The starting design is a 66-residue minibinder set against an IS200/IS605 family transposase from Bacillota.

Target sequence: MKKDEYRRTNTTVSLLNYHFVFCPRYRRKIFDLADVEEYFRNLVAEVCGQHDLQILAMECHHDHVHLFVSAPPTTAPYEIMKWIKSATSRKIRMQFPALKSMSALWTRSYFVSTAGNVSSAAIQNYVETQKTRP

Starting binder sequence: VKLSEDMKDLIQVLKDDGLLSEGPVIVVANALLEGEEATEESYFKNPRPYLVYLDKDGNVQVERVQ

Here is the predicted structure of the unmutated complex.
Amino acid sequence: MKKDEYRRTNTTVSLLNYHFVFCPRYRRKIFDLADVEEYFRNLVAEVCGQHDLQILAMECHHDHVHLFVSAPPTTAPYEIMKWIKSATSRKIRMQFPALKSMSALWTRSYFVSTAGNVSSAAIQNYVETQKTRP
Amino acid sequence: VKLSEDMKDLIQVLKDDGLLSEGPVIVVANALLEGEEATEESYFKNPRPYLVYLDKDGNVQVERVQ
């Protein structure tokens, strides 16, 4: 199964790629808890599938996430953060007793950057190489 | 600009991961009064972009984007 680099419609061809970074509240090291990262990755994939978002790269560090996604031109970055943060906060806090006492999992702030085709390749490589940093 | 603890935490992550070293970046955050708690409903109230960068002395600077 082949993936296109560009989204296509009858009227336009566009590519909108976003790099997000966001943190749990209190910089809590939620990904050090057993199974949280796997559960989070599955939830993000589910949410992205529901909203026509393609995950290009994702790295979960102890206390923050790098997420690189491709999105339709009609989807604003705040909507992407709304869907991912709302769904993951609710379901993760329900699934993991250690996190249930938090009133919300994530802070309300996020970093966002956009990229064109050449910049997207550089950003994708950057996100992917975060796996190997000490 | 008065920074929430949530913004300070994110900015420190960006600094540590090297994202501030190549120039200004955009951070989106809601304005929160000190002591307010984030809730799932608050994730999306009035988000505002902020320009974040290192000045010539290496200190973090934050400016509201007009």
């Amino acid at each position: 199964m082949k993936k296109d680099e560009y989204r296509r419609t009858n009227t336009t061809v566009s590519l909108l790629n976003y790099h997000f970074v966001f943190c749990p509240r209190y910089r809590r090291k939620i990904f050090d808890l057993a199974d949280v990262e796997e559960y989070f990755r599955n939830l993000v994939a589910e949410v992205c599938g529901q909203h026509d978002l393609q995950i290009l790269a994702m790295e979960c560090h102890h206390d923050h996430v790098h997420l690189f996604v491709s999105a339709p031109p009609t989807t604003a970055p705040y909507e992407i953060m709304k869907w991912i943060k709302s769904a993951t906060s609710r379901k993760i806090r329900m699934q993991f007793p250690a996190l249930k006492s938090m009133s919300a999992l994530w802070t309300r702030s996020y970093f966002v950057s956009t990229a064109g085709n050449v910049s997207s390749a550089a950003i994708q490589n950057y996100v992917e190489t975060q796996k190997t940093r000490p | 600009v008065k920074l929430s603890e949530d913004m300070k935490d994110l900015i420190q992550v960006l600094k540590d991961d090297g994202l501030l070293s190549e120039g200004p970046v955009i951070v989106v955050a809601n304005a929160l009064l000190e002591g307010e708690e984030a809730t799932e409903e608050s994730y999306f109230k009035n988000p505002r972009p902020y320009l974040v960068y290192l000045d010539k002395d290496g200190n973090v600077q934050v400016e509201r984007v007009q």

Every structure and binding effect described here is predicted by computation rather than measured.

The binder's first helix lies across the target's sheet near Val21 and Phe111, while its first strand pairs with the backbone of target Tyr110 and Val112. A long binder loop passes target Arg108 and reaches the target helix bearing Lys82 and Arg93. Each variant makes substitutions in the working design, meaning the best binder so far.

## Variant 1: A38D and F44D

In the binder's loop, Ala38 rests against target Arg25 and Arg108, and Phe44 against target Lys82. What happens when both become aspartate?

The variant is predicted to bind better and becomes the working design. Neither aspartate holds a steady contact, so direct interactions do not explain the gain. Added negative charge may suit this basic surface.

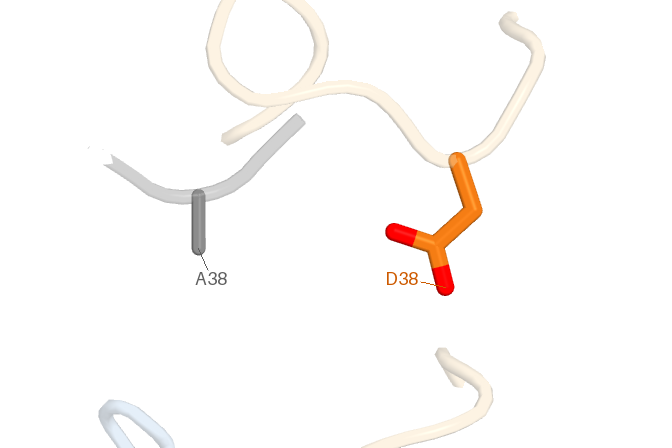
A38D, with the old binder overlaid on the new pose, the old side chain gray and the new orange; target residues, blue elsewhere, are too distant to appear. Each close-up shows one of several predicted models, with close polar atoms joined by dashes; the text follows the consensus of the predictions, so the two can differ.

## Variant 2: L14I and D17T

On the binder's helix, Leu14 touches target Val21 and Phe111, while Asp17 hydrogen-bonds to target His64 and His66. How do isoleucine and threonine compare?

Predicted binding is weaker. Ile14 reaches only Phe111, and Thr17 touches the histidines without hydrogen-bonding to them, though its backbone bonds to target Tyr126. Either loss could be responsible.

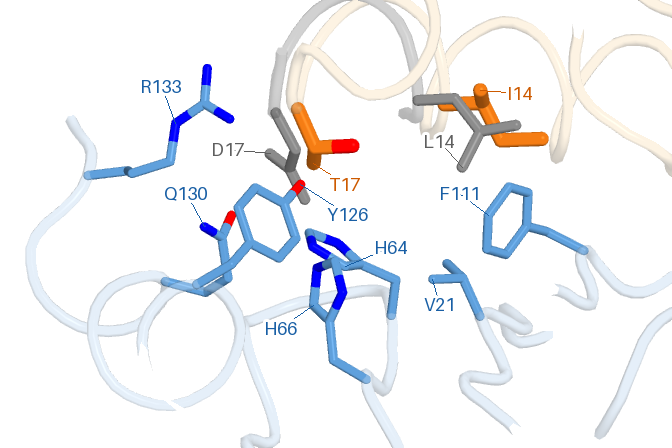
L14I and D17T near target Val21, His64, His66, Phe111 and Tyr126.

## Variant 3: L10N and L19Y

Leu10 of the binder's helix sits against target Val21, Ser109 and Tyr110, and loop residue Leu19 against target His19 and Phe111. What follows from replacing both?

This pair underperforms badly in silico. Asn10 hydrogen-bonds to the backbone of target Val21 and Phe111, and Tyr19 bonds to target His66. These bonds probably cannot repay the lost nonpolar packing against Val21 and Phe111.

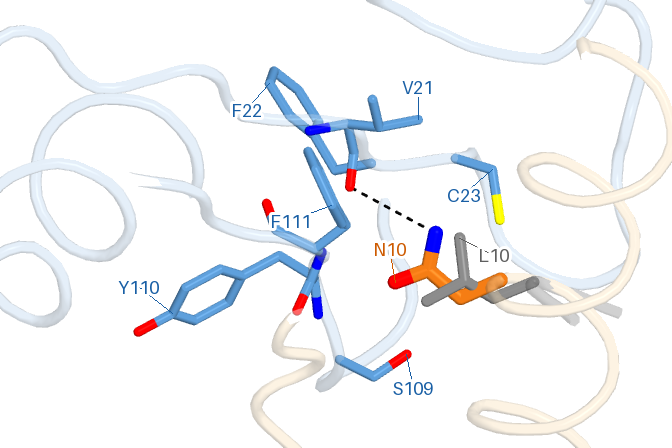
L10N among target Val21, Cys23, Ser109, Tyr110 and Phe111.

## Variant 4: N30D and D44F

Asn30 on the binder's strand touches target Arg108, while binder Asp44 has no stable partner. What if position 30 turns acidic and phenylalanine returns to 44?

Predicted binding is stronger, and both substitutions are carried forward. Asp30 forms a salt bridge and a backbone hydrogen bond with Arg108. Phe44 now nestles among target Met81, Lys82, Lys85 and Arg108 through Tyr110. Charge pairing and ring burial may both contribute.

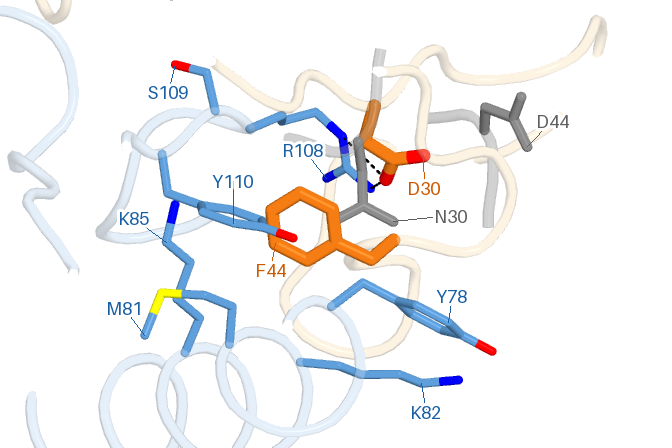
N30D and D44F, with the old binder overlaid on the new pose, near target Met81, Lys82, Lys85, Arg108 and Tyr110.

## Variant 5: D6L and V28E

Asp6 on the binder's helix pairs with target Arg25 and touches Thr107, while strand residue Val28 lies against target Tyr110. What does removing one charge and adding another do?

Predicted binding is about the same, so the working design stands. Leu6 gives up the salt bridge and only grazes the target, while Glu28 keeps the backbone pairing and adds a hydrogen bond to Tyr110. The effects may cancel, or both may be small.

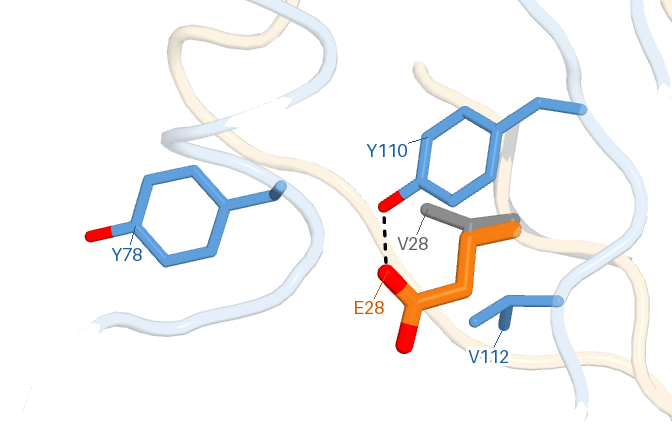
V28E beside target Tyr78, Tyr110 and Val112.

## Variant 6: A29H

Ala29 on the binder's strand only brushes target Arg108 and Ser109. How does the larger histidine fare?

It outperforms alanine in silico and joins the working design. His29 lies against Arg108 and hydrogen-bonds to Ser109, suggesting that a polar ring uses space alanine leaves empty.

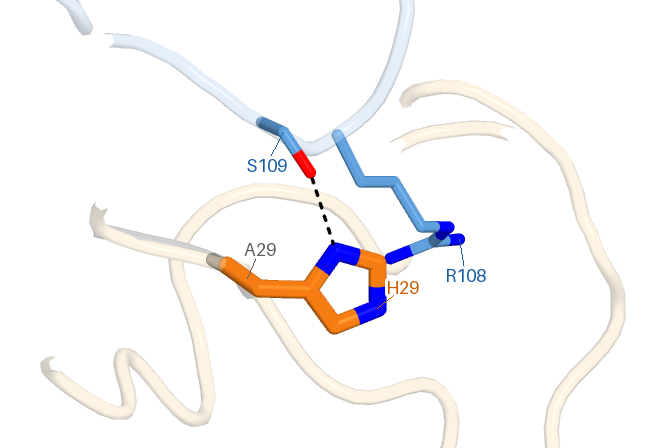
A29H beside target Arg108 and Ser109.

## Variant 7: A31E and T39S

Binder loop residues Ala31 and Thr39 each make only glancing contact with target Arg108. What comes of glutamate and serine here?

The variant is predicted to bind better, and both substitutions stay. The Ser39 backbone hydrogen-bonds to Arg108, while Glu31 finds no lasting partner. Serine may let the loop settle differently, or the extra negative charge may help.

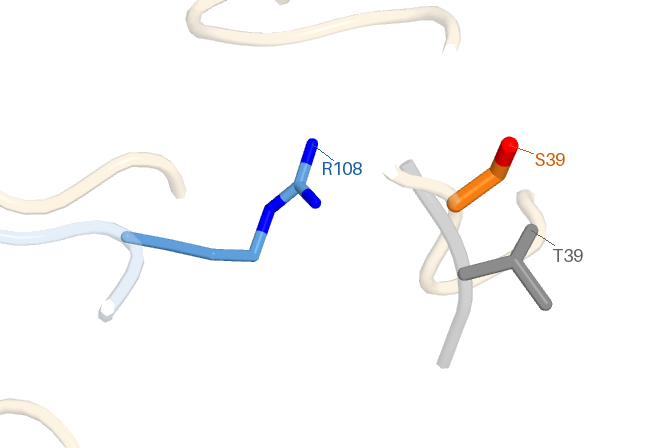
T39S beside target Arg108.

## Variant 8: D9R and L10E

On the binder's helix, Asp9 touches target Tyr26 and Arg27 and bonds to the Tyr26 backbone. Neighbouring Leu10 contacts target Val21, Cys23, Ser109 and Tyr110. How do arginine and glutamate perform?

They underperform in silico. Arg9 brings positive charge close to Arg27, and Glu10 loses the packing with Val21 and Cys23 while bonding to the backbone of target Phe111. Repulsion and an acid in a nonpolar site are both plausible costs.

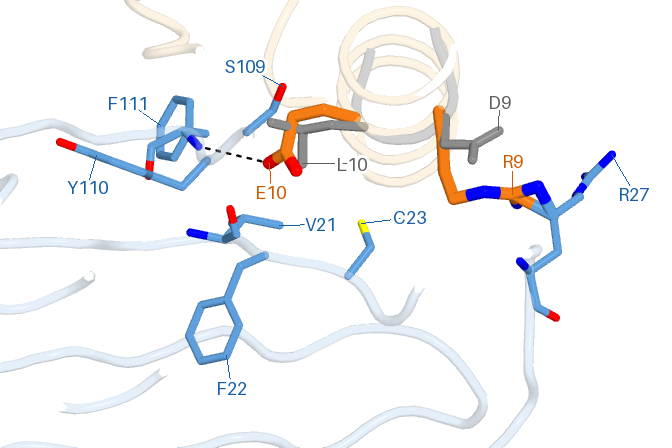
D9R and L10E, with the old binder overlaid on the new pose, near target Val21, Cys23, Arg27 and Phe111.

## Variant 9: L32P and F44L

In the binder's loop, Leu32 leans on target Arg108, and Phe44 sits among target Met81, Lys82, Lys85, Arg108 and Tyr110. What do proline and leucine change?

The variant is predicted to bind worse. Pro32 hardly reaches Arg108, and Leu44 gains target Tyr78 but loses Lys85 and Arg108. Thinner packing around Arg108, from either substitution, may be the cause.

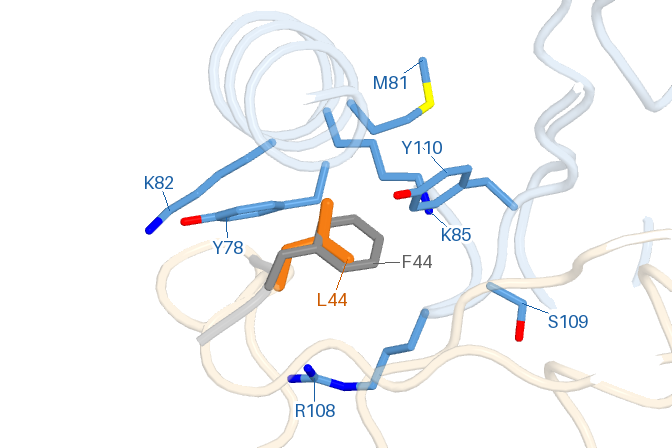
F44L among target Tyr78, Met81, Lys82, Lys85, Arg108 and Tyr110.

## Variant 10: D6W and L10Y

Binder Asp6 forms a salt bridge with target Arg25, and Leu10 sits over target Val21 and Cys23. What happens when both become aromatic?

Predicted binding is much weaker. Trp6 touches target Arg25, Tyr26 and Thr107 but cannot form the bridge. Tyr10 contacts target Val21 through Cys23 and Ser109 through Phe111, with hydrogen bonds to the target backbone. Such broad contact does not readily explain the drop, though the rings may crowd the helix.

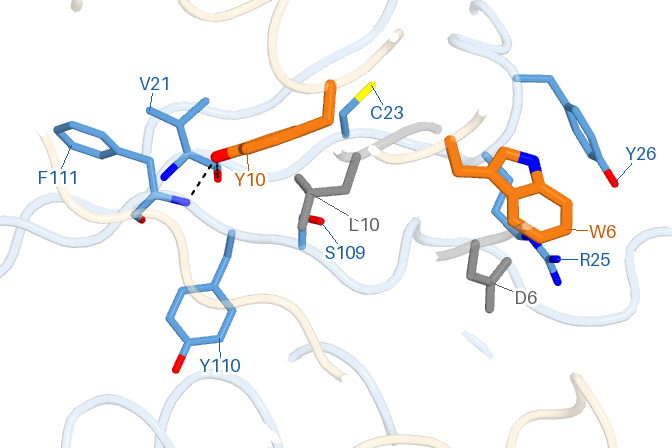
D6W and L10Y near target Val21, Cys23, Arg25, Tyr26 and Phe111.

## Variant 11: L10P and D30G

Binder Leu10 faces target Val21, Cys23, Ser109 and Tyr110, and binder Asp30 pairs with target Arg108. How do proline and glycine compare?

The variant is predicted to bind far worse. Pro10 loses Val21 and Tyr110, and Gly30 keeps the backbone pairing without the salt bridge. Proline may also distort the helix, and glycine may loosen the strand.

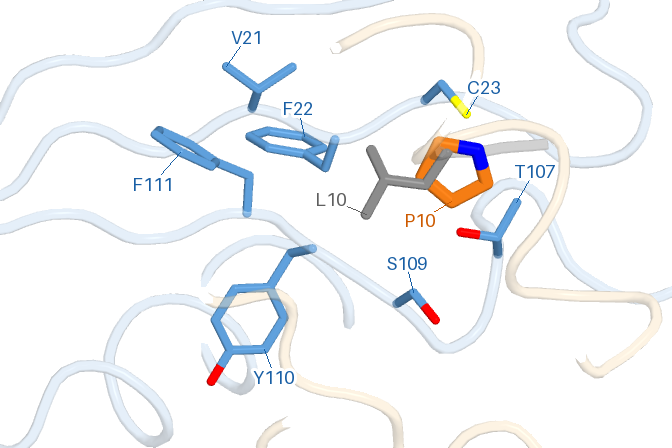
L10P near target Val21, Cys23, Thr107, Ser109 and Tyr110.

## Variant 12: D38I and E40R

In the working design's loop, Asp38 now forms salt bridges with target Arg25 and Arg108. Binder Glu40 pairs with target Arg93 and hydrogen-bonds to Ser89 and the Arg90 backbone. What does replacing both acids do?

It weakens predicted binding. Ile38 merely touches Arg108, and Arg40 puts a like charge beside Arg93. A poorer charge match is the likely reason.

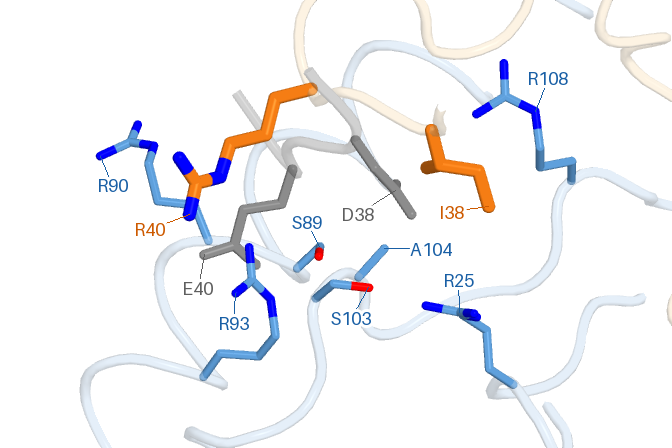
D38I and E40R near target Arg25, Ser89, Arg90, Arg93 and Arg108.

## Variant 13: L14N

Binder Leu14 spans target Val21 and Phe111. How does asparagine, similar in size but polar, fare there?

It underperforms in silico by a wide margin. Asn14 keeps Phe111 but loses Val21, as isoleucine does in variant 2. The site appears to need both leucine's nonpolar character and its shape.

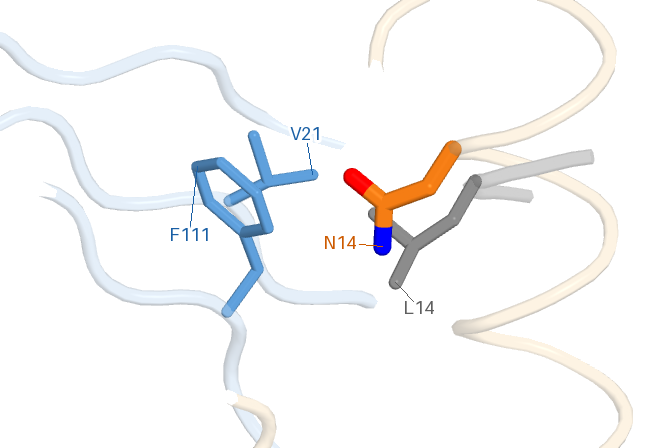
L14N beside target Val21 and Phe111.

## Variant 14: I26K and L32A

Ile26 on the binder's strand pairs backbone to backbone with target Val112, and binder Leu32 rests on target Arg108. What follows from lysine and alanine?

Predicted binding is weaker. Lys26 preserves the pairing and adds packing against Val112, while Ala32 scarcely meets Arg108. The parallel with variant 9 suggests that Leu32 matters, though neither variant isolates it.

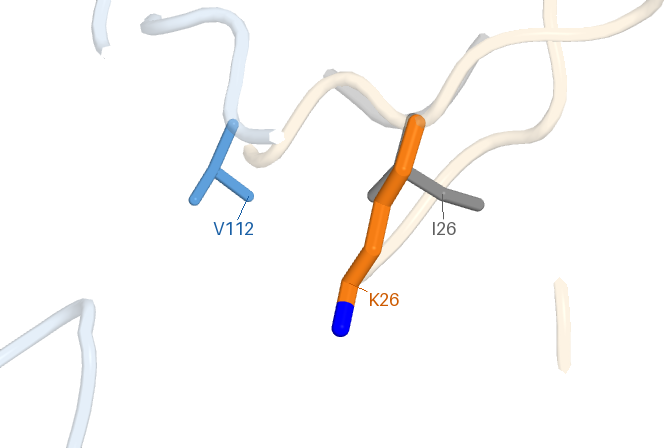
I26K beside target Val112.

## Variant 15: P47A

Pro47, on the binder's second strand, lies against target Tyr78. What is the effect of alanine?

The variant is predicted to bind much worse. Ala47 makes no consistent target contact. Proline's ring probably supplies useful packing against the tyrosine, and its rigidity may also position the preceding loop.

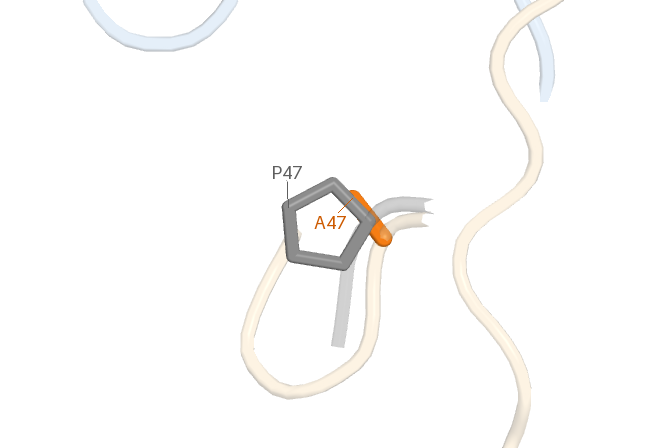
P47A, with the old binder overlaid on the new pose and no target residue near enough to be drawn.

## Variant 16: V13I and D30N

Val13 on the binder's helix touches target Cys23, Arg27 and His64, and binder Asp30 forms a salt bridge with target Arg108. How do their close relatives compare?

Predicted binding is essentially unchanged, and neither substitution is kept. Ile13 has the same partners, and Asn30 retains backbone hydrogen bonding to Arg108 without the bridge. Unless isoleucine compensates, that bridge adds little, which hints that Phe44 matters more in variant 4.

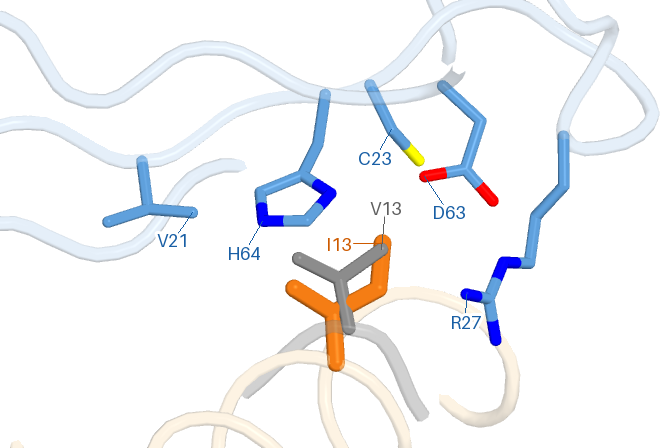
V13I among target Val21, Cys23, Arg27, Asp63 and His64.

## Variant 17: V28Y and F44Q

Binder Val28 and Phe44 both touch target Tyr110, with Phe44 also reaching Met81, Lys82, Lys85 and Arg108. What if position 28 gains a ring while 44 gives one up?

The pair underperforms in silico. Tyr28 adds contact with target Val112, but Gln44 only skims target Tyr78 and Arg108. Vacating the phenylalanine's site is the likely cost. Variant 1 may tolerate losing that ring because it then touches only Lys82, or because A38D compensates.

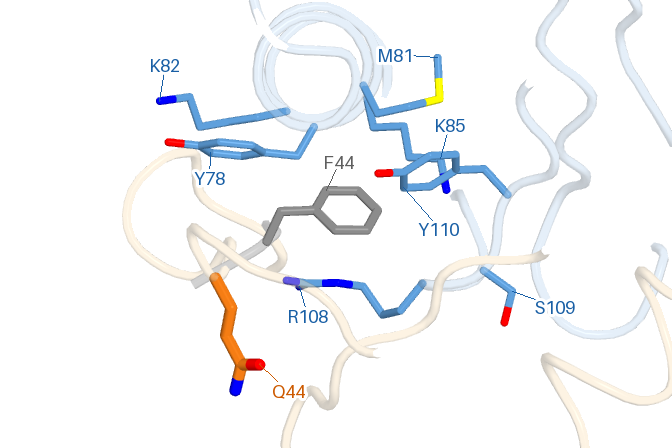
F44Q near target Tyr78, Met81, Lys82, Lys85, Arg108 and Tyr110.

## The final design and what the target favors

The best design is variant 7, which carries A29H, N30D, A31E, A38D and T39S and is predicted to bind far better than the start.

Final binder sequence: VKLSEDMKDLIQVLKDDGLLSEGPVIVVHDELLEGEEDSEESYFKNPRPYLVYLDKDGNVQVERVQ

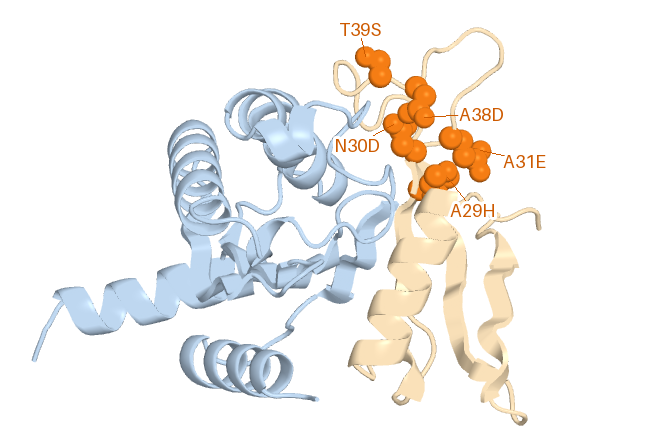
The whole final complex, with the target pale blue, the binder pale orange and side chains that differ from the start as orange spheres.

On the binder's helix, the predictions favor leucines at 10 and 14 against the target's nonpolar patch around Val21, Cys23 and Phe111. Polar, aromatic and proline replacements at 10 all appear in variants with weaker predicted binding, though always alongside another substitution. Position 13 seems to accept valine or isoleucine, and aspartate at 17 appears to suit target His64 and His66.

Along the binder's strand, positions 26, 28 and 30 supply backbone pairing, and histidine at 29 is favored over alanine beside target Arg108 and Ser109. Farther on, the predictions favor proline at 47 against target Tyr78 and, less certainly, leucine at 32 and phenylalanine at 44 around target Arg108.

Around this packing, the predictions favor acidic binder residues facing the target's arginines, especially at 38 and 40. They disfavor positive charge near target Arg27 or Arg93, and trading snug nonpolar contacts for extra hydrogen bonds.